# Designing a minibinder against a CheW-like domain

The binder covers a patch of β-strands and adjoining loops on a CheW-like domain-containing protein. This surface offers nonpolar side chains and exposed backbone, bordered by glutamates and arginines. Nothing here has been tested at the bench: the structures and all effects on binding are computed predictions.

Target sequence: MATAINSTSFNGETLEIIAFRLHDQEFCVKTTTIREIRGWAPSTPIPHAPADVIGVMNLRGSVIPIIDLAYKLGMKSTVANERSAIVVAEVHNMVIGMLVDRVSDILTIPSSQVQPVPEISASFDKSFSEGIIANEHGMICFLNLAKMFKGSEIEEMAA

Starting binder, 84 residues: RRLSPEEVEEERRAQIRLDLALYKDYERNGPVLSEAARRMIDELLPPGFEVTRTFPVDGDRYSGVVIRKDRETGEYVVERYERQ

Predicted complex (target, then binder):
């Protein structure tokens, strides 16, 4: 059943996104913010870190914070395993690693496919969402990383 | 030699596509690179960039492979990484 949506975004533009899983839900972000993807490896814990910061990791000489993305979204923490991954993103000119349960794929979609998040929802914090994308595999929640992290917050996490 | 903004973006895109391909190759084939993965590294990895694939070895130990293309020679350098 289609929900009526403002169609003014119907202009032929496309989005390139990377899809990943947090528990039983699919999420995505724009690939333009992503630096690299790595398989899971344990990070070094930080005493007194914010609850969503698992630790830090050395990536080619740079120390970056590793974020439990599910926890940040108000979901149950990710329990890392061999399928888990670190998605490395640049947000507000700072680099962070996001722990996800699994990386799915890179997709190119029409921007018009992004629709508002339904009011009746889901086990995650919607304030960080730009919308949802429905496809043949289900629904994907499109996240806005810049809304999820403030620049000063990221600097504190890396300290 | 300076890269244009378009060239920088293209290299970033290539990096994440290669990372994803190697992540999926590990899921399918384990720690040994498949022939398909080797061809993708050869085609997609820009000089001076690297890709890392990590896999569990034993308990909390992880091992990985860092693959980079030497900027001067164009040869691949494969280094093994182990976290203790």
């Amino acid at each position: 059943m289609a929900t009526a949506i403002n169609s003014t975004s119907f202009n032929g533009e496309t989005l390139e996104i990377i899809a990943f899983r947090l528990h039983d839900q699919e999420f995505c972000v724009k690939t333009t913010t992503i630096r690299e993807i790595r398989g899971w490896a344990p990070s070094t814990p930080i005493p007194h870190a914010p609850a969503d910061v698992i630790g830090v990791m050395n990536l080619r000489g740079s120390v970056i914070p590793i974020i439990d993305l599910a926890y940040k979204l108000g979901m149950k923490s990710t329990v890392a395993n061999e399928r888990s991954a670190i998605v490395v993103a640049e947000v507000h000119n700072m680099v962070i690693g996001m722990l996800v349960d699994r990386v799915s794929d890179i997709l190119t979609i029409p921007s018009s496919q992004v629709q508002p998040v339904p009011e009746i929802s889901a086990s995650f914090d919607k304030s960080f969402s730009e919308g949802i994308i429905a496809n043949e595999h289900g629904m994907i929640c499109f996240l806005n990383l810049a809304k999820m992290f403030k620049g000063s917050e990221i600097e504190e996490m890396a300290a | 030699r300076r890269l244009s903004p378009e060239e920088v973006e293209e290299e970033r895109r290539a990096q994440i596509r290669l990372d994803l391909a190697l992540y999926k190759d590990y899921e399918r084939n384990g720690p040994v690179l498949s022939e398909a993965a080797r061809r993708m590294i050869d085609e997609l990895l820009p000089p001076g960039f690297e890709v890392t694939r990590t896999f569990p070895v034993d308990g909390d130990r992880y091992s990985g492979v860092v693959i980079r293309k030497d900027r001067e020679t164009g040869e691949y350098v494969v280094e093994r990484y182990e976290r203790q």

The binder's first helix lays I16, L20 and Y23 across a nonpolar patch that includes target I34, V103 and I106. Binder R12, D19, Y23 and K24 hydrogen-bond to the target's backbone, while binder R13 and R17 form salt bridges with target E16. Each variant is made from, and compared with, the template: the best design so far.

## 1. Positions 16, 20 and 52

Changing I to H at position 16, L to E at position 20 and T to Q at position 52 is predicted to weaken binding greatly. The variant cannot be placed reliably on the target. Binder I16 and L20 both rest against target I106 in the template, so polar replacements probably spoil that nonpolar packing. The template stays.

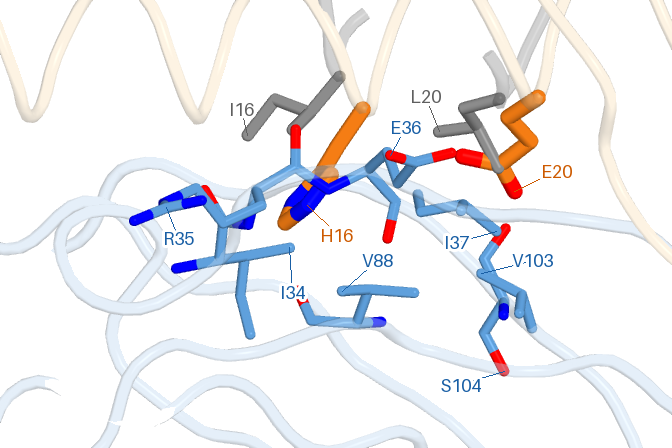
I to H at position 16 and L to E at position 20, laid onto the template's pose, with old side chains gray, new ones orange and target residues, including I34, I37 and V103, blue. Throughout, dashed lines are the polar contacts of just the one model drawn; the text counts only contacts that most of the models share.

## 2. Position 20

On its own, L to R at position 20 is predicted to diminish binding and is dropped. The leucine nestles against target V103, D105 and I106, whereas arginine yields no dependable complex. Burying a long, charged side chain here is probably costly.

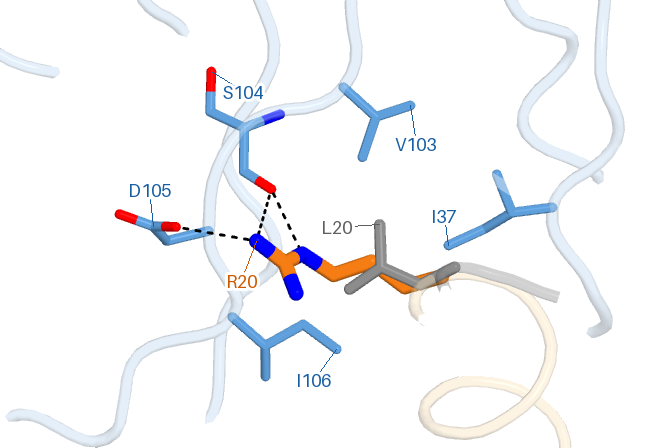
L to R at position 20, beside target V103, D105 and I106.

## 3. Positions 20, 24 and 60

Together, L to I at position 20, K to E at position 24 and D to F at position 60 are predicted to weaken binding sharply. The variant's placement is uncertain. Binder K24 donates a hydrogen bond to the backbone of target S104, which glutamate cannot replace, though no single mutation can be blamed. None is kept.

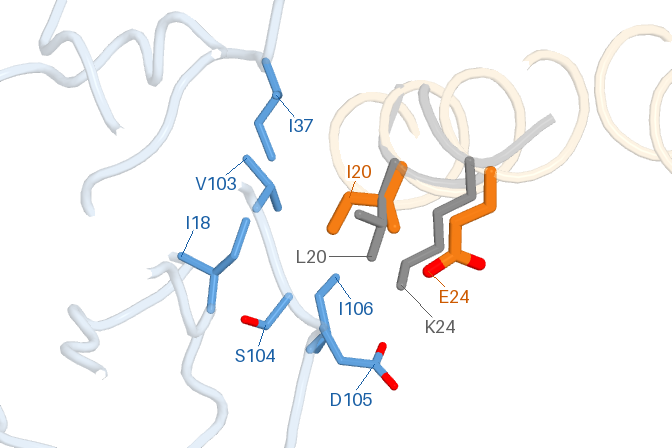
L to I at position 20 and K to E at position 24, near target V103 through I106.

## 4. Position 50

The mutation E to W at position 50 is predicted to strengthen binding. The glutamate, on the binder's first strand, has no lasting partner on the target. Tryptophan lies against target E36 and R60 and hydrogen-bonds to E36, so its broad ring appears to extend the interface. This variant becomes the template.

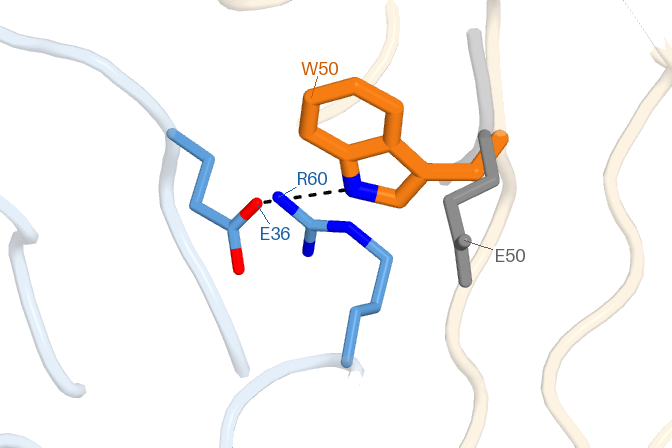
E to W at position 50, with target E36 and R60.

## 5. Positions 49, 52 and 53

A variant with F to N at position 49, T to E at position 52 and R to L at position 53 is predicted to boost binding. Binder E52 keeps threonine's contact with target R38 and adds a salt bridge, while positions 49 and 53 stay out of steady contact. Binder W50 gives up target E36 but gains a backbone hydrogen bond with target R60. The charge pair is a plausible cause, though it is not tested alone. All three mutations carry forward.

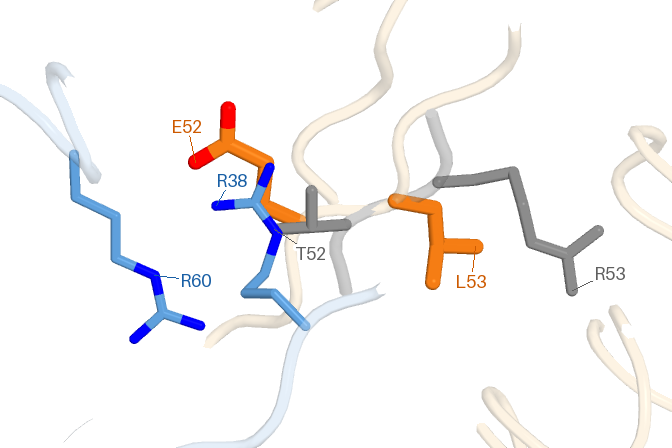
T to E at position 52 and R to L at position 53, with target R38 and R60.

## 6. Positions 16, 19 and 52

Combining I to L at position 16, D to K at position 19 and E to A at position 52 is predicted to diminish binding greatly. No reliable complex emerges. Alanine cannot keep the salt bridge with target R38, and lysine is unlikely to reproduce aspartate's hydrogen bond to the backbone of target I37. Either loss could contribute, and the template stands.

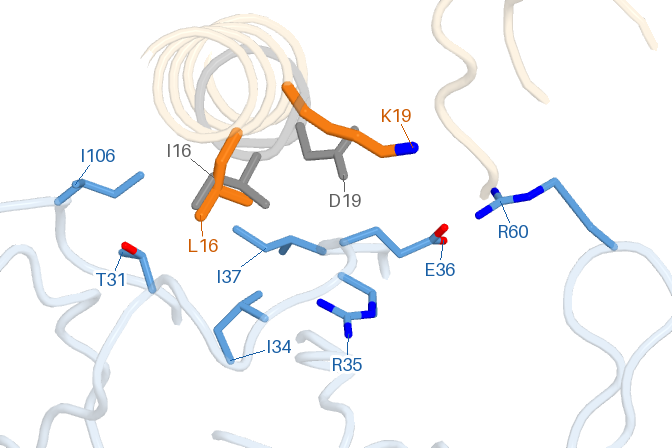
I to L at position 16 and D to K at position 19, near target I34, E36 and I37.

## 7. Position 37

Switching A to M at position 37 is predicted to leave binding about the same. Neither side chain, on the binder's second helix, engages the target consistently. Gains elsewhere, such as a hydrogen bond from binder T54 to target G39, come with lost packing on target V103 and A85. The variant is not adopted.

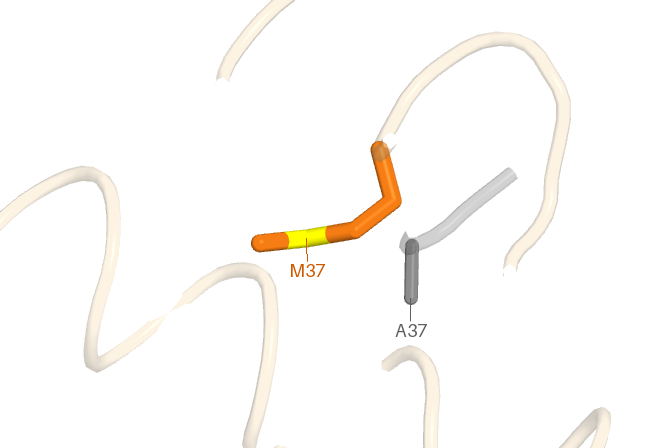
A to M at position 37, with the old binder laid onto the new pose and no target residue near enough to draw.

## 8. Positions 19, 26 and 62

The set of D to Y at position 19, Y to W at position 26 and Y to F at position 62 is predicted to weaken binding. Binder Y19 touches target I37 and R38 but loses the backbone hydrogen bond, which may matter more than escaping the like charge of target E36. Binder F62 retains target A41 but loses W40 and P42, and binder position 26 still only grazes target E82. The template is unchanged.

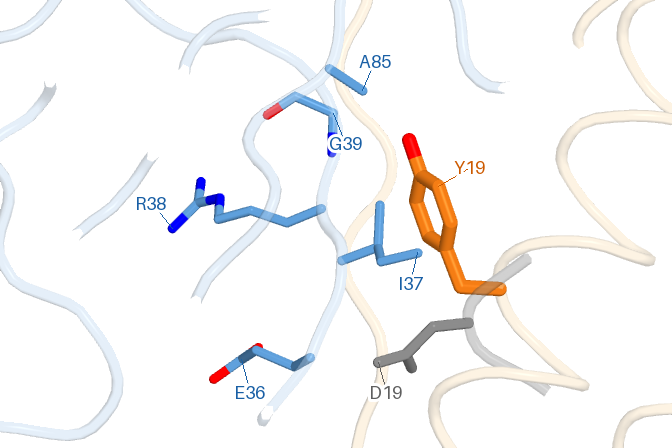
D to Y at position 19, beside target E36, I37 and R38.

## 9. Position 13

Reversing a charge, R to E at position 13, is predicted to have little effect on binding. A salt bridge with target E16 becomes a pairing of like charges. That bridge seems dispensable, perhaps because binder R17 also pairs with the same glutamate. The template keeps R13.

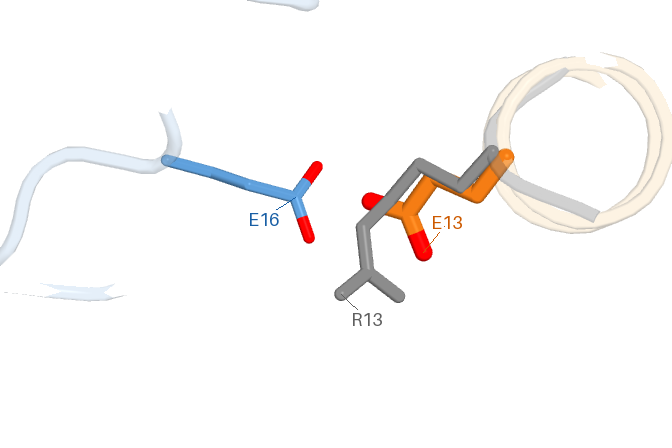
R to E at position 13, next to target E16.

## 10. Positions 19, 23 and 50

Mutating D to L at position 19, Y to E at position 23 and W to E at position 50 is predicted to diminish binding severely. The variant finds no convincing position on the target and is discarded. It removes side chains that bond to the backbone of target I37, R83 and V103, plus the ring against target R60, and these losses may add up.

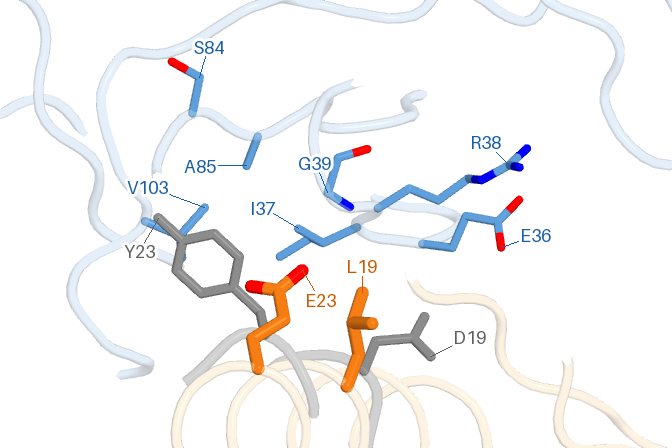
D to L at position 19 and Y to E at position 23, near target I37, A85 and V103.

## 11. Positions 25, 37 and 75

Introducing D to N at position 25, A to M at position 37 and E to R at position 75 is predicted to strengthen binding. None of these positions holds a target contact, so direct interactions do not explain the result. Elsewhere, binder K24 gains contact with target D105, binder T54 with the backbone of target G39, and binder P56 with target W40. This variant is the new template.

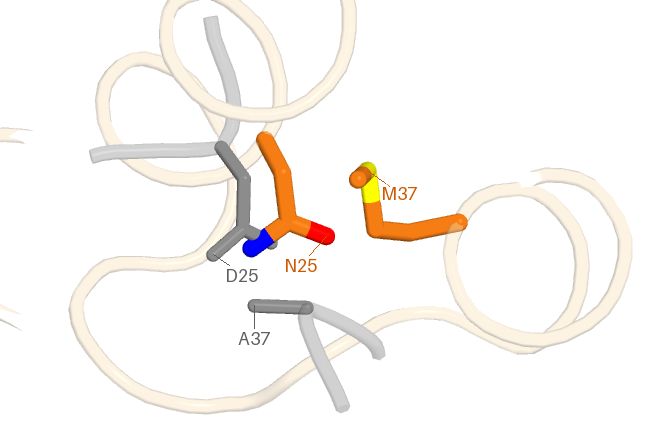
D to N at position 25 and A to M at position 37, with no target residue close enough to show.

## 12. Positions 19, 50 and 54

With D to Y at position 19, W to V at position 50 and T to W at position 54, the variant is predicted to weaken binding greatly. Its placement is unreliable. In the template, binder T54 hydrogen-bonds to the backbone of target G39 and W40. Tryptophan may crowd that close approach, while the other mutations jeopardize contacts with target I37 and R60. All are dropped.

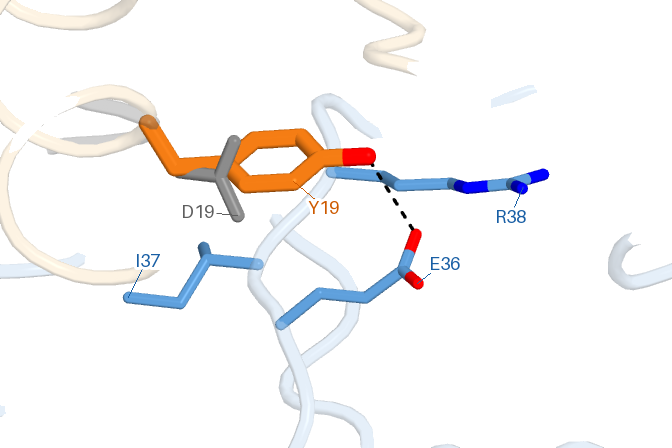
D to Y at position 19, with target E36, I37 and R38.

## 13. Position 56

The single mutation P to M at position 56 is predicted to diminish binding sharply. Proline fits against target W40, N81 and E82, whereas methionine makes no lasting contact. Binder K24, E52 and T54 lose contacts too, suggesting that the rigid ring also helps align the strand. Proline stays.

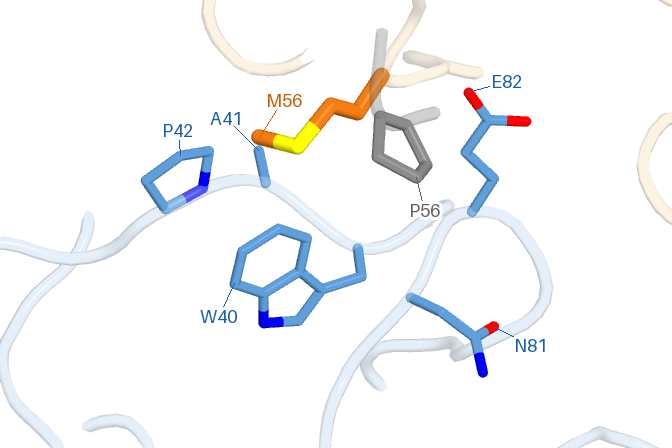
P to M at position 56, near target W40, N81 and E82.

## 14. Positions 12, 16 and 52

Changing R to H at position 12, I to W at position 16 and E to Y at position 52 is predicted to weaken binding greatly. Binder W16 spreads over more of the target, but binder H12 lacks arginine's hydrogen bonds to the backbone of target T31 and I34. Binder Y52 also forfeits the salt bridge with target R38. Added bulk apparently fails to compensate, and the template remains.

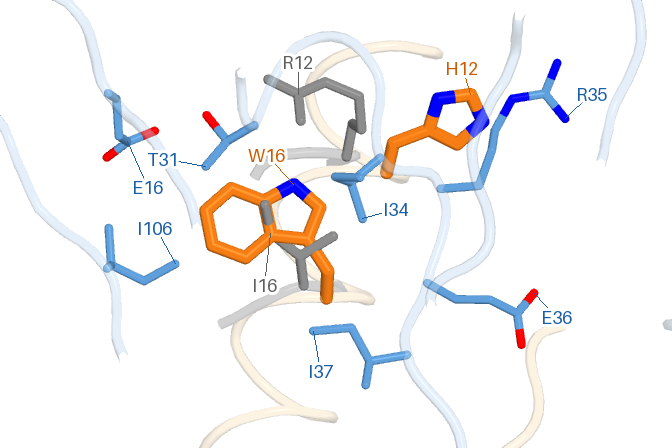
R to H at position 12 and I to W at position 16, near target T31, I34 and R35.

## 15. Position 20

Shortening L to V at position 20 is predicted to leave binding essentially unchanged. Valine still meets target I106 but no longer reaches V103 or D105, so a smaller nonpolar residue seems sufficient. The template retains leucine.

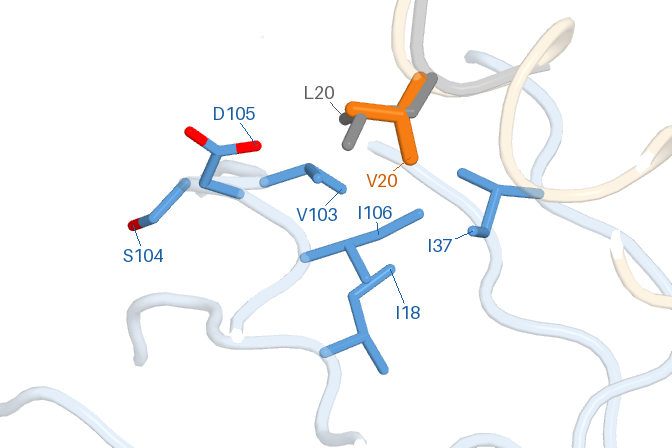
L to V at position 20, beside target V103, D105 and I106.

## What the target favors

The best design is variant 11, predicted to bind far more strongly than the start. It carries N25, M37, N49, W50, E52, L53 and R75.

Final sequence: RRLSPEEVEEERRAQIRLDLALYKNYERNGPVLSEAMRRMIDELLPPGNWVELTFPVDGDRYSGVVIRKDRETGRYVVERYERQ

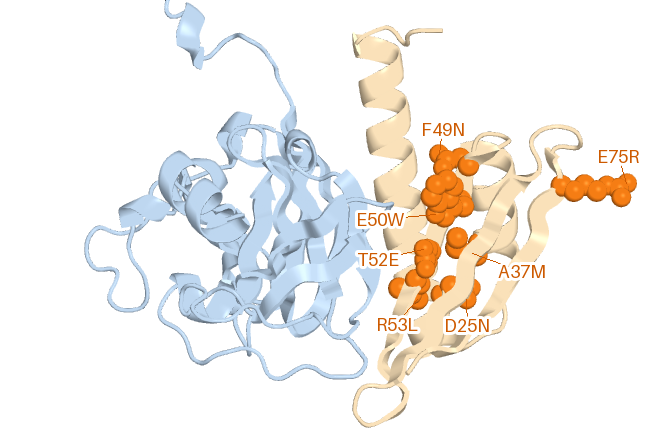
The final complex, with the target pale blue, the binder pale orange and side chains that differ from the start as orange spheres.

On the binder's first helix, the predictions favor moderately sized nonpolar residues: isoleucine at 16, and leucine or valine at 20. Around them, binder R12, D19, Y23 and K24 hydrogen-bond to the target's backbone, although these four and I16 are only tested in combinations. Binder R17 pairs with target E16, and binder E27 with target R83 and R102.

Along the binder's first strand, the predictions favor tryptophan at 50 against target R60, glutamate at 52 opposite target R38, a small polar residue at 54 and proline at 56. They argue against a charge at 20, methionine in place of that proline, and trading hydrogen bonds or the salt bridge with target R38 for bulk.